The target was a type II toxin-antitoxin system RelE/ParE family toxin from Flavobacteriales, possibly a single domain of it.

Target sequence: MIEGNNPSYDIIWDHSAKEDLRLIFEFNKSKFSNEFAQKINIEIYEVVGNIVFLKQWQKDEILGEPYRRIVVRHYKVIYRISDNKTIRILMVFDVRQDPSKYKLE

Starting antibody Fv (VH and VL, each numbered sequentially): VH: EVQLVESGGGLVQPGGSLRLSCAASGYTFTNYYINWVRQAPGKGLEWVGWINPGTGGTTYAADFKRRFTFSLDTSKSTAYLQMNSLRAEDTAVYYCAKLNSRRNELFYYFDVWGQGTLVTVSS VL: DIQMTQSPSSLSASVGDRVTITCSASQDISADLNWYQQKPGKAPKVLIYFAYLLRSGVPSRFSGSGSGTDFTLTISSLQPEDFATYYCQQTDDTPWTFGQGTKVEIK

Folding the sequences together gives this model.
């Protein structure tokens, strides 16, 4: 069990996770509004920033070790801990979309 | 209130030297990069480089790497830009700017800017 | 170095008009693109970051779009206070670079 609550860690977003955020933004803008899409992306960003304060970094049940997950609304954020006190954000997945897309590259 | 205040601009001859100051207040100085950006009269913005006040680490745009040096006095929450071998094309308003990001490195922008200080390089 | 090219270099528009400014990068910068507003005699201020996120306190008539190499800033209904020069900036790779600027004049 990897213990969290380590505010000295840096959070770094992989390119694929940045692209996931852009696609989520465009979907929410198209379906709802620019204002709602802004709110959702900022909420995801803020929840991810709080990973360092969590008591436990939960394992993702589907992807298994070494992957961890946190949930914000209907989005699952997949991350892992790297050697140099770094948390890498690997994917932001909308759990309502096609499950076959739930994979890392 | 987060503030950055530049000072030290003025008239200098070609080949001369000048040191600019950027005094920061209202936030934890060592947590955020300080960037230098310049703007020649009537022209656009040009990034000079940054310094990390927490580590002292620096990055310079290539054109400035040999002539400009960043430094800090953390006890005064102040960053410095030492400019040497000045040329007429270095005439510009020089801004310091605070980077927004600390440890959640998704996006970067300059969230607070100083008012700028004018450097004129002329005979 | 990543070159940023803005278009147009200047424009004139009436209050209420929709204004569109474009910015092109010399290589893929994903969404690492900001838009700044600068009024005469003042430092720039950020309007849009990460291509599409609106800075707190910026009016909702401003919006950003694009990814990769082509980006757009839109002002949906131009107001008198929007007279300014607008700059895009990439933050994908150092040296960080700005577009040449677009001057917006109100008539």
């Amino acid at each position: 069990m990897i213990e969290g609550n380590n505010p000295s860690y840096d959070i770094i977003w992989d390119h694929s996770a940045k692209e996931d955020l852009r696609l989520i933004f465009e979907f929410n803008k198209s379906k709802f509004s620019n204002e709602f899409a802004q709110k959702i992306n900022i909420e995801i960003y803020e929840v991810v920033g709080n990973i360092v304060f969590l008591k436990q970094w939960q394992k993702d049940e589907i992807l298994g070790e070494p992957y961890r997950r946190i949930v914000v609304r209907h989005y699952k954020v997949i991350y892992r801990i790297s050697d140099n006190k770094t948390i890498r954000i690997l994917m932001v997945f909308d759990v309502r979309q096609d499950p076959s897309k739930y994979k890392l590259e | 209130e987060v503030q950055l205040v530049e000072s030290g601009g003025g008239l200098v001859q070609p080949g001369g030297s000048l040191r600019l100051s950027c005094a920061a207040s209202g936030y934890t100085f060592t947590n955020y990069y300080i960037n230098w950006v310049r703007q020649a009269p009537g022209k656009g913005l040009e990034w000079v480089g940054w310094i990390n006040p927490g580590t002292g680490g620096t990055t310079y745009a290539a054109d400035f790497k040999r002539r400009f040096t960043f430094s800090l006095d953390t006890s005064k929450s102040t960053a410095y830009l030492q400019m040497n071998s000045l040329r007429a094309e270095d005439t510009a308003v020089y801004y310091c700017a605070k980077l927004n990001s600390r440890r959640n490195e998704l996006f970067y922008y300059f969230d607070v800017w100083g008012q700028g200080t004018l450097v004129t390089v002329s005979s | 170095d990543i070159q940023m090219t803005q278009s147009p270099s200047s424009l004139s528009a009436s209050v209420g008009d929709r204004v569109t400014i474009t910015c092109s990068a010399s290589q893929d910068i994903s969404a690492d693109l900001n838009w700044y507003q600068q009024k005469p005699g003042k430092a720039p201020k950020v309007l849009i970051y990460f291509a599409y996120l609106l800075r707190s306190g910026v009016p909702s008539r401003f919006s950003g779009s694009g990814s990769g190499t082509d980006f757009t800033l839109t002002i949906s209904s131009l107001q008198p206070e929007d007279f300014a020069t607008y700059y895009c900036q990439q933050t994908d790779d150092t040296p960080w670079t700005f577009g040449q600027g677009t001057k917006v004049e109100i008539k």

All structures and binding outcomes described here were estimated by computation, and none has been measured.

With VH F107P applied to the starting design, which served as the first template, predicted binding was reduced. In CDR-H3, proline still touched target Y45, as phenylalanine had, but the pose shifted. VL F50 gained contact with that tyrosine, while VH N104 lost its hydrogen bonds to target W13 and Y45. Proline restricts the backbone and may have disturbed the loop shape needed for those bonds. The swap was dropped.

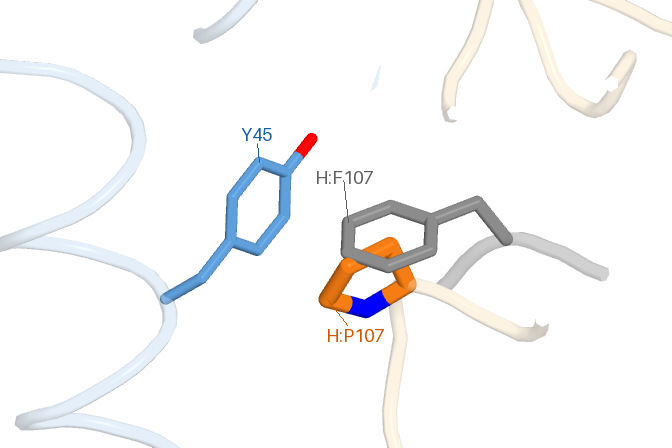
VH F107P beside target Y45, with the old side chain in gray, the new one in orange and the target's residues in blue. Here and below, any dashes link polar atoms that lie close in one sampled model; the description keeps to bonds found in a majority of the models.

Once VL Y52V and L53G were introduced in CDR-L2, the binder was predicted to bind far more loosely, with no reliable pose. In the template, VL Y52 lay against target R22 and F25 and hydrogen-bonded to Q38 and N41, while VL L53 touched target Q38. Shrinking both side chains probably left this helical surface poorly covered, although their effects could not be separated. Neither swap was kept.

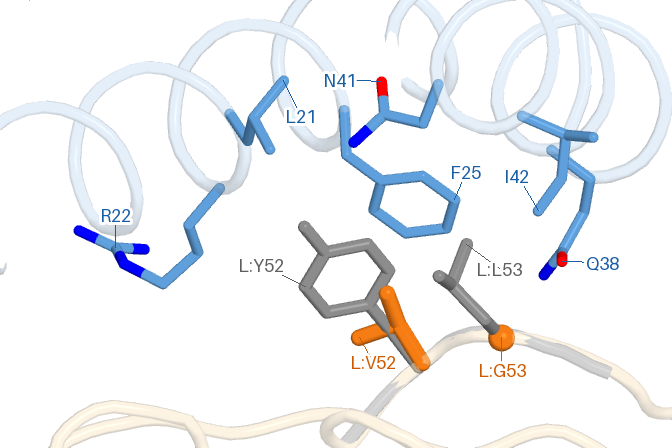
VL Y52V and L53G laid onto the template's pose, with target residues including R22, F25, Q38 and N41.

Under VL Y52Q and L53Y, predicted affinity went up. The pose shifted, and VL Q52 stayed against target F25 and hydrogen-bonded to E26, giving up R22, Q38 and N41. Where leucine had reached only target Q38, VL Y53 also met F25, N41 and I42 and took over the hydrogen bond to N41. VH F107 gained target I42, whereas VL S30 and F50 lost target H15 and K18, respectively. The pair appeared to suit this mixed polar and hydrophobic surface better, and the mutant became the template.

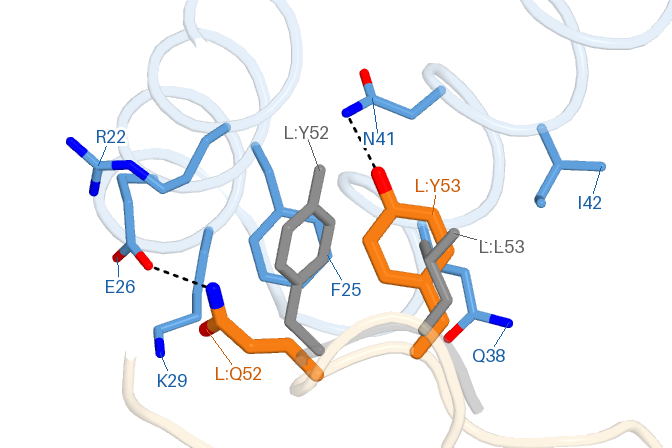
VL Y52Q and L53Y among target residues including F25, E26, Q38, N41 and I42.

Due to VH N104E, the modelled interaction was severely undermined, and no dependable pose emerged. The CDR-H3 asparagine had rested against target Y45 and hydrogen-bonded to both it and W13, partly through backbone atoms. Glutamate is longer and charged, and its side chain cannot donate a hydrogen bond, so it probably fitted this network poorly. The template was unchanged.

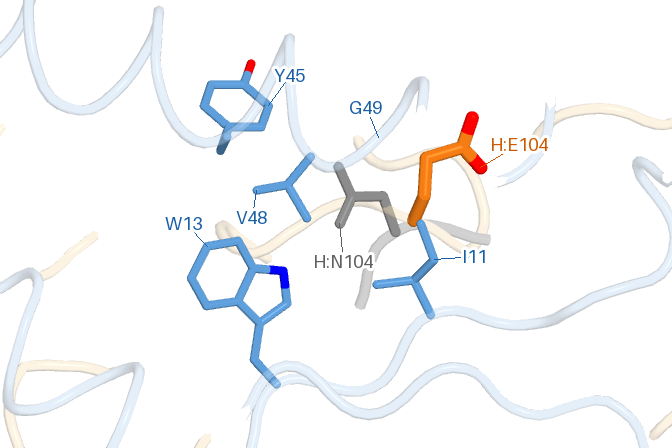
VH N104E with target I11, W13, Y45, V48 and G49.

When VL Y53R and L54Y were applied, contact with the target was expected to weaken sharply, and the binder could not be placed with confidence. Arginine replaced the ring lying against target F25 and I42 with a flexible, charged group. The added bulk at VL 54 may also have disturbed that residue's backbone hydrogen bond to target Q38. Either swap could have been responsible, and both were discarded.

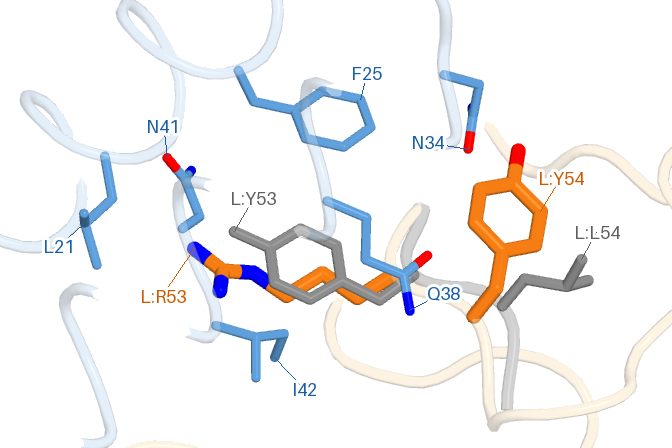
VL Y53R and L54Y laid onto the template's pose, with target residues including F25, Q38, N41 and I42.

VL Y53F was predicted to be unfavorable for binding. Phenylalanine preserved the contacts with target F25, Q38, N41 and I42 but lost the hydrogen bond to N41, and a new contact between VH N104 and target I11 did not compensate. Because the swap removed only a hydroxyl, it suggested that this group contributed beyond the ring's packing. Tyrosine was retained.

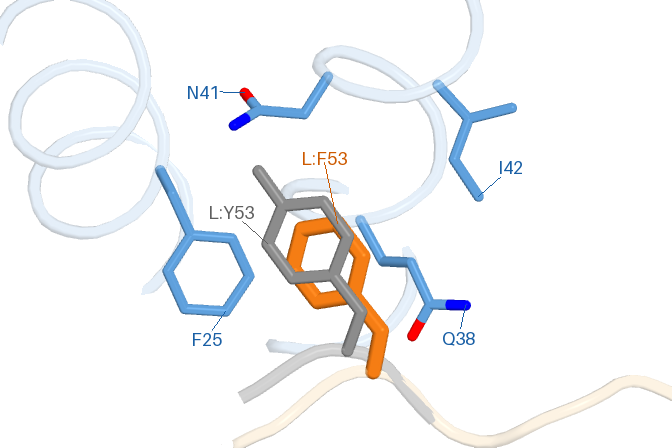
VL Y53F with target F25, Q38, N41 and I42.

With VH F107Y applied, predicted binding was enhanced. Tyrosine lay against target I42 and Y45 just as phenylalanine had, and no new hydrogen bond appeared, so the contacts did not explain the gain. This mutant became the template.

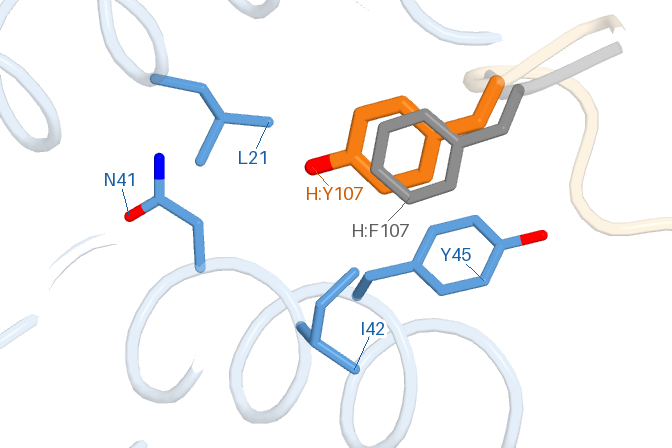
VH F107Y with target L21, N41, I42 and Y45.

Once VH Y107E and VL Q52E were combined, the binder was predicted to bind much more loosely and had no trustworthy pose. The first swap put a carboxylate where a ring had covered target I42 and Y45. The second affected a glutamine that, in this template, hydrogen-bonded to target E26 and K29. Glutamate there might attract K29 but would be repelled by E26. Both charges were plausible liabilities, and neither was carried forward.

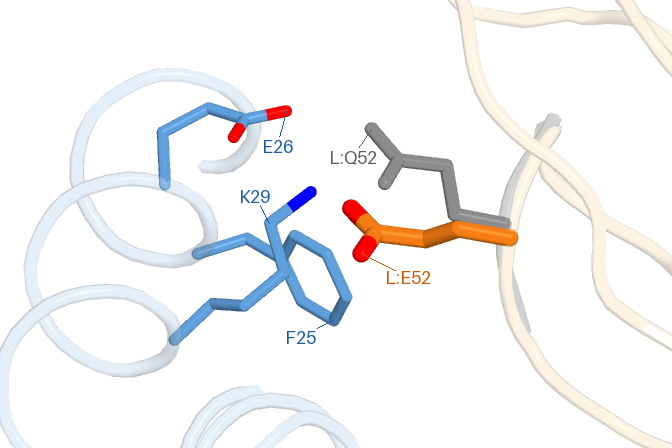
VL Q52E laid onto the template's pose, with target F25, E26 and K29.

Under VL Y53V, predicted affinity went down steeply, leaving no reliable pose. The short, branched valine probably could not span target F25, Q38 and I42 as tyrosine had, and its side chain could not hydrogen-bond to N41. The template stood.

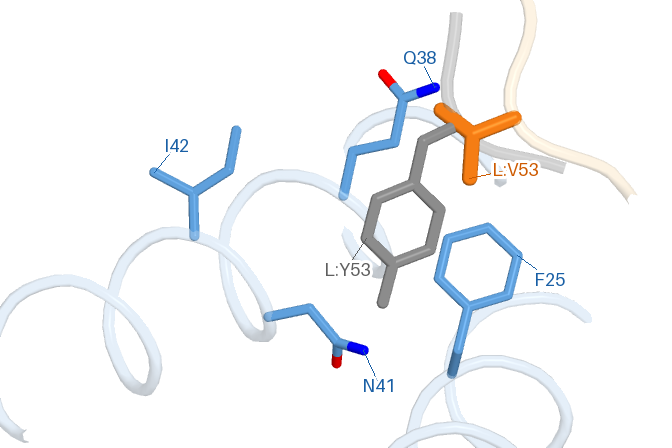
VL Y53V with target F25, Q38, N41 and I42.

Due to VH E105Q, the modelled interaction was neither appreciably reinforced nor undermined. This CDR-H3 position kept its backbone pairing with I11 in the target's strand and lost contact with target I12, while VH R103 gained a hydrogen bond to the backbone of target P7. Removing the negative charge near target D10 thus seemed insufficient to help, and the swap was not adopted.

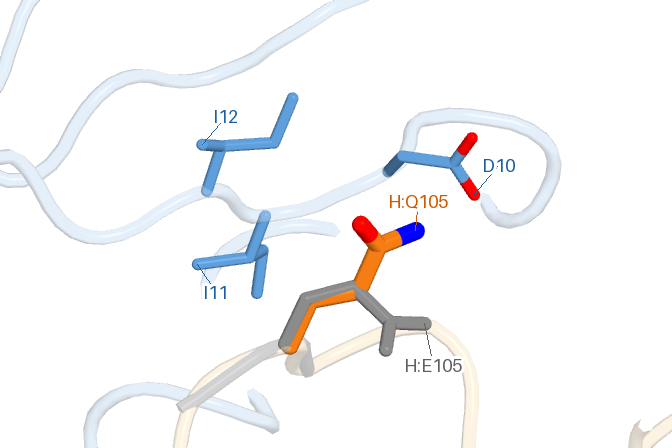
VH E105Q with target D10, I11 and I12.

When VH L106F and VL D32E were applied, contact with the target was expected to weaken greatly, and no convincing pose was found. VH L106 had nestled among target W13, K18 and Y45, where a rigid ring may have been too bulky. In CDR-L1, VL D32 had formed a salt bridge with target K18, which the longer glutamate may have misaligned. The effects were not separated, and both swaps were dropped.

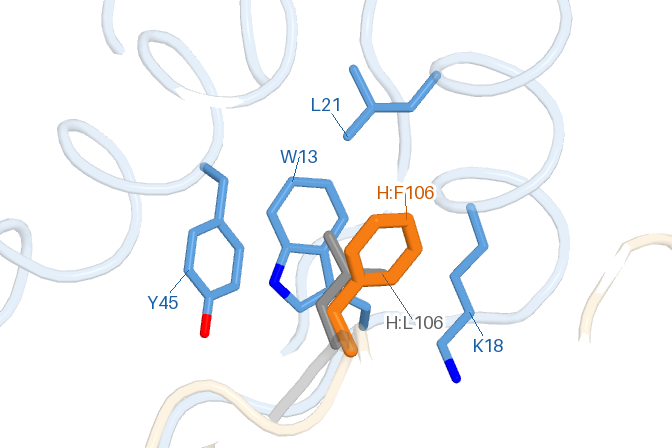
VH L106F with target W13, K18, L21 and Y45.

VL Y53L was unfavorable for predicted binding. Leucine still touched target F25 and Q38 but lost I42 and the hydrogen bond to N41. VH Y107 also lost target I42, and VL Q52 its bond to target K29. Leucine fared less poorly than valine but apparently lacked the reach and polar tip of tyrosine, which stayed in the template.

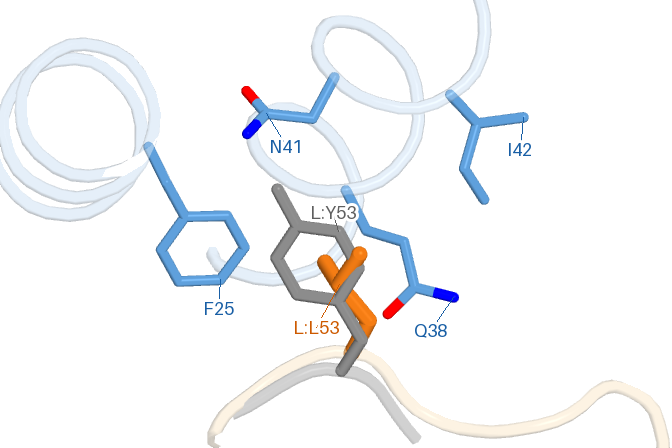
VL Y53L with target F25, Q38, N41 and I42.

With VH E105K applied, binding was predicted to be enhanced. Lysine kept the backbone pairing with target I11 and, instead of touching I12, lay along D10 and formed a salt bridge with it. The gain came even though VH Y107 and VL Y53 lost target I42, and VL Q52 lost target K29. Since glutamine had made little difference, the benefit probably came from the complementary positive charge. This mutant became the template.

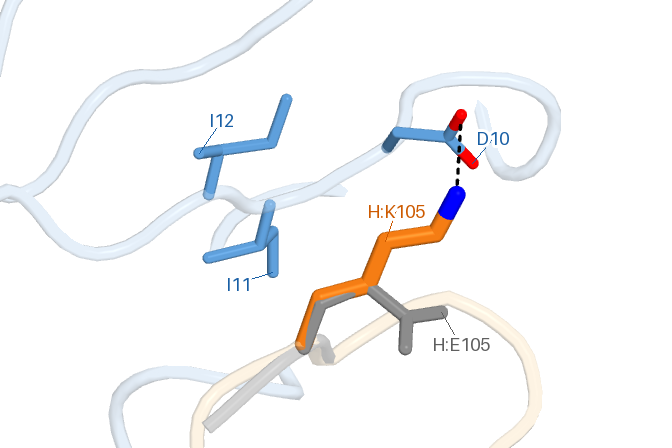
VH E105K with target D10, I11 and I12.

Once VH Y33P was introduced in CDR-H1, the binder was predicted to bind about as before. Neither residue made steady contact with the target, which probably explained the tolerance. VH R103 gained a hydrogen bond to the backbone of target Y9 and a contact with target V52, without evident benefit. The swap was not kept.

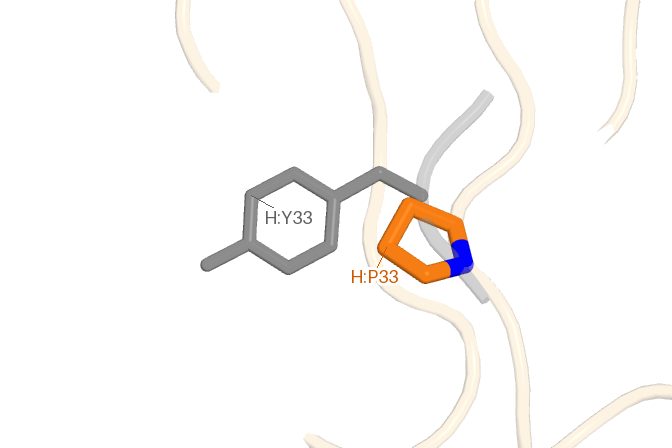
VH Y33P, with no target residue close enough to be drawn.

Under VH K105M and VL Y53H, predicted affinity went down. Methionine touched target D10 and I12 and kept the backbone pairing with I11, but gave up the salt bridge. Histidine retained target F25 and Q38 but no longer reached N41. VH Y107 and VL Y49 gained target I42, and VL Q52 regained target K29, yet these contacts did not make up the difference. Either lost polar interaction could have mattered, and the template was retained.

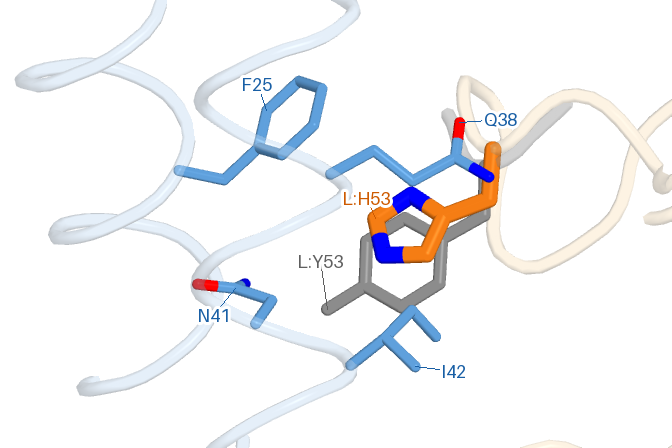
VL Y53H with target F25, Q38, N41 and I42.

The best design carried VH E105K and F107Y together with VL Y52Q and L53Y. Its predicted binding was far better than that of the starting design, and its interface was modelled with confidence.

Final sequence: VH: EVQLVESGGGLVQPGGSLRLSCAASGYTFTNYYINWVRQAPGKGLEWVGWINPGTGGTTYAADFKRRFTFSLDTSKSTAYLQMNSLRAEDTAVYYCAKLNSRRNKLYYYFDVWGQGTLVTVSS VL: DIQMTQSPSSLSASVGDRVTITCSASQDISADLNWYQQKPGKAPKVLIYFAQYLRSGVPSRFSGSGSGTDFTLTISSLQPEDFATYYCQQTDDTPWTFGQGTKVEIK

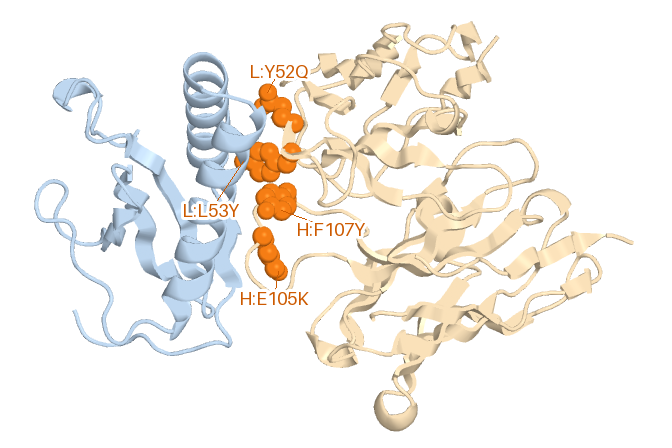
The final complex, with the target in pale blue, the binder in pale orange and the side chains that differ from the start as orange spheres.

Overall, the predictions favored an interface carried by CDR-H3 and CDR-L2. Along the target's strand, they favored lysine at VH 105, which joined the unvaried VH R103 in bridging to target D10 and pairing with the I11 backbone. Around target W13 and Y45, they favored a short, neutral hydrogen-bonding asparagine at VH 104 and tyrosine at VH 107. VH L106 and VL D32, both beside target K18, were best left alone, although they were only varied together. On the helical surface, the preferred pairing was glutamine at VL 52, bonded to target E26, and tyrosine at VL 53, with its ring against target F25 and its hydroxyl available to N41. The backbone of VL L54 added a bond to target Q38. The predictions disfavored proline at VH 107, glutamate at VH 104, the joint introduction of glutamates at VH 107 and VL 52, and every tested replacement of VL Y53, including one that removed only its hydroxyl.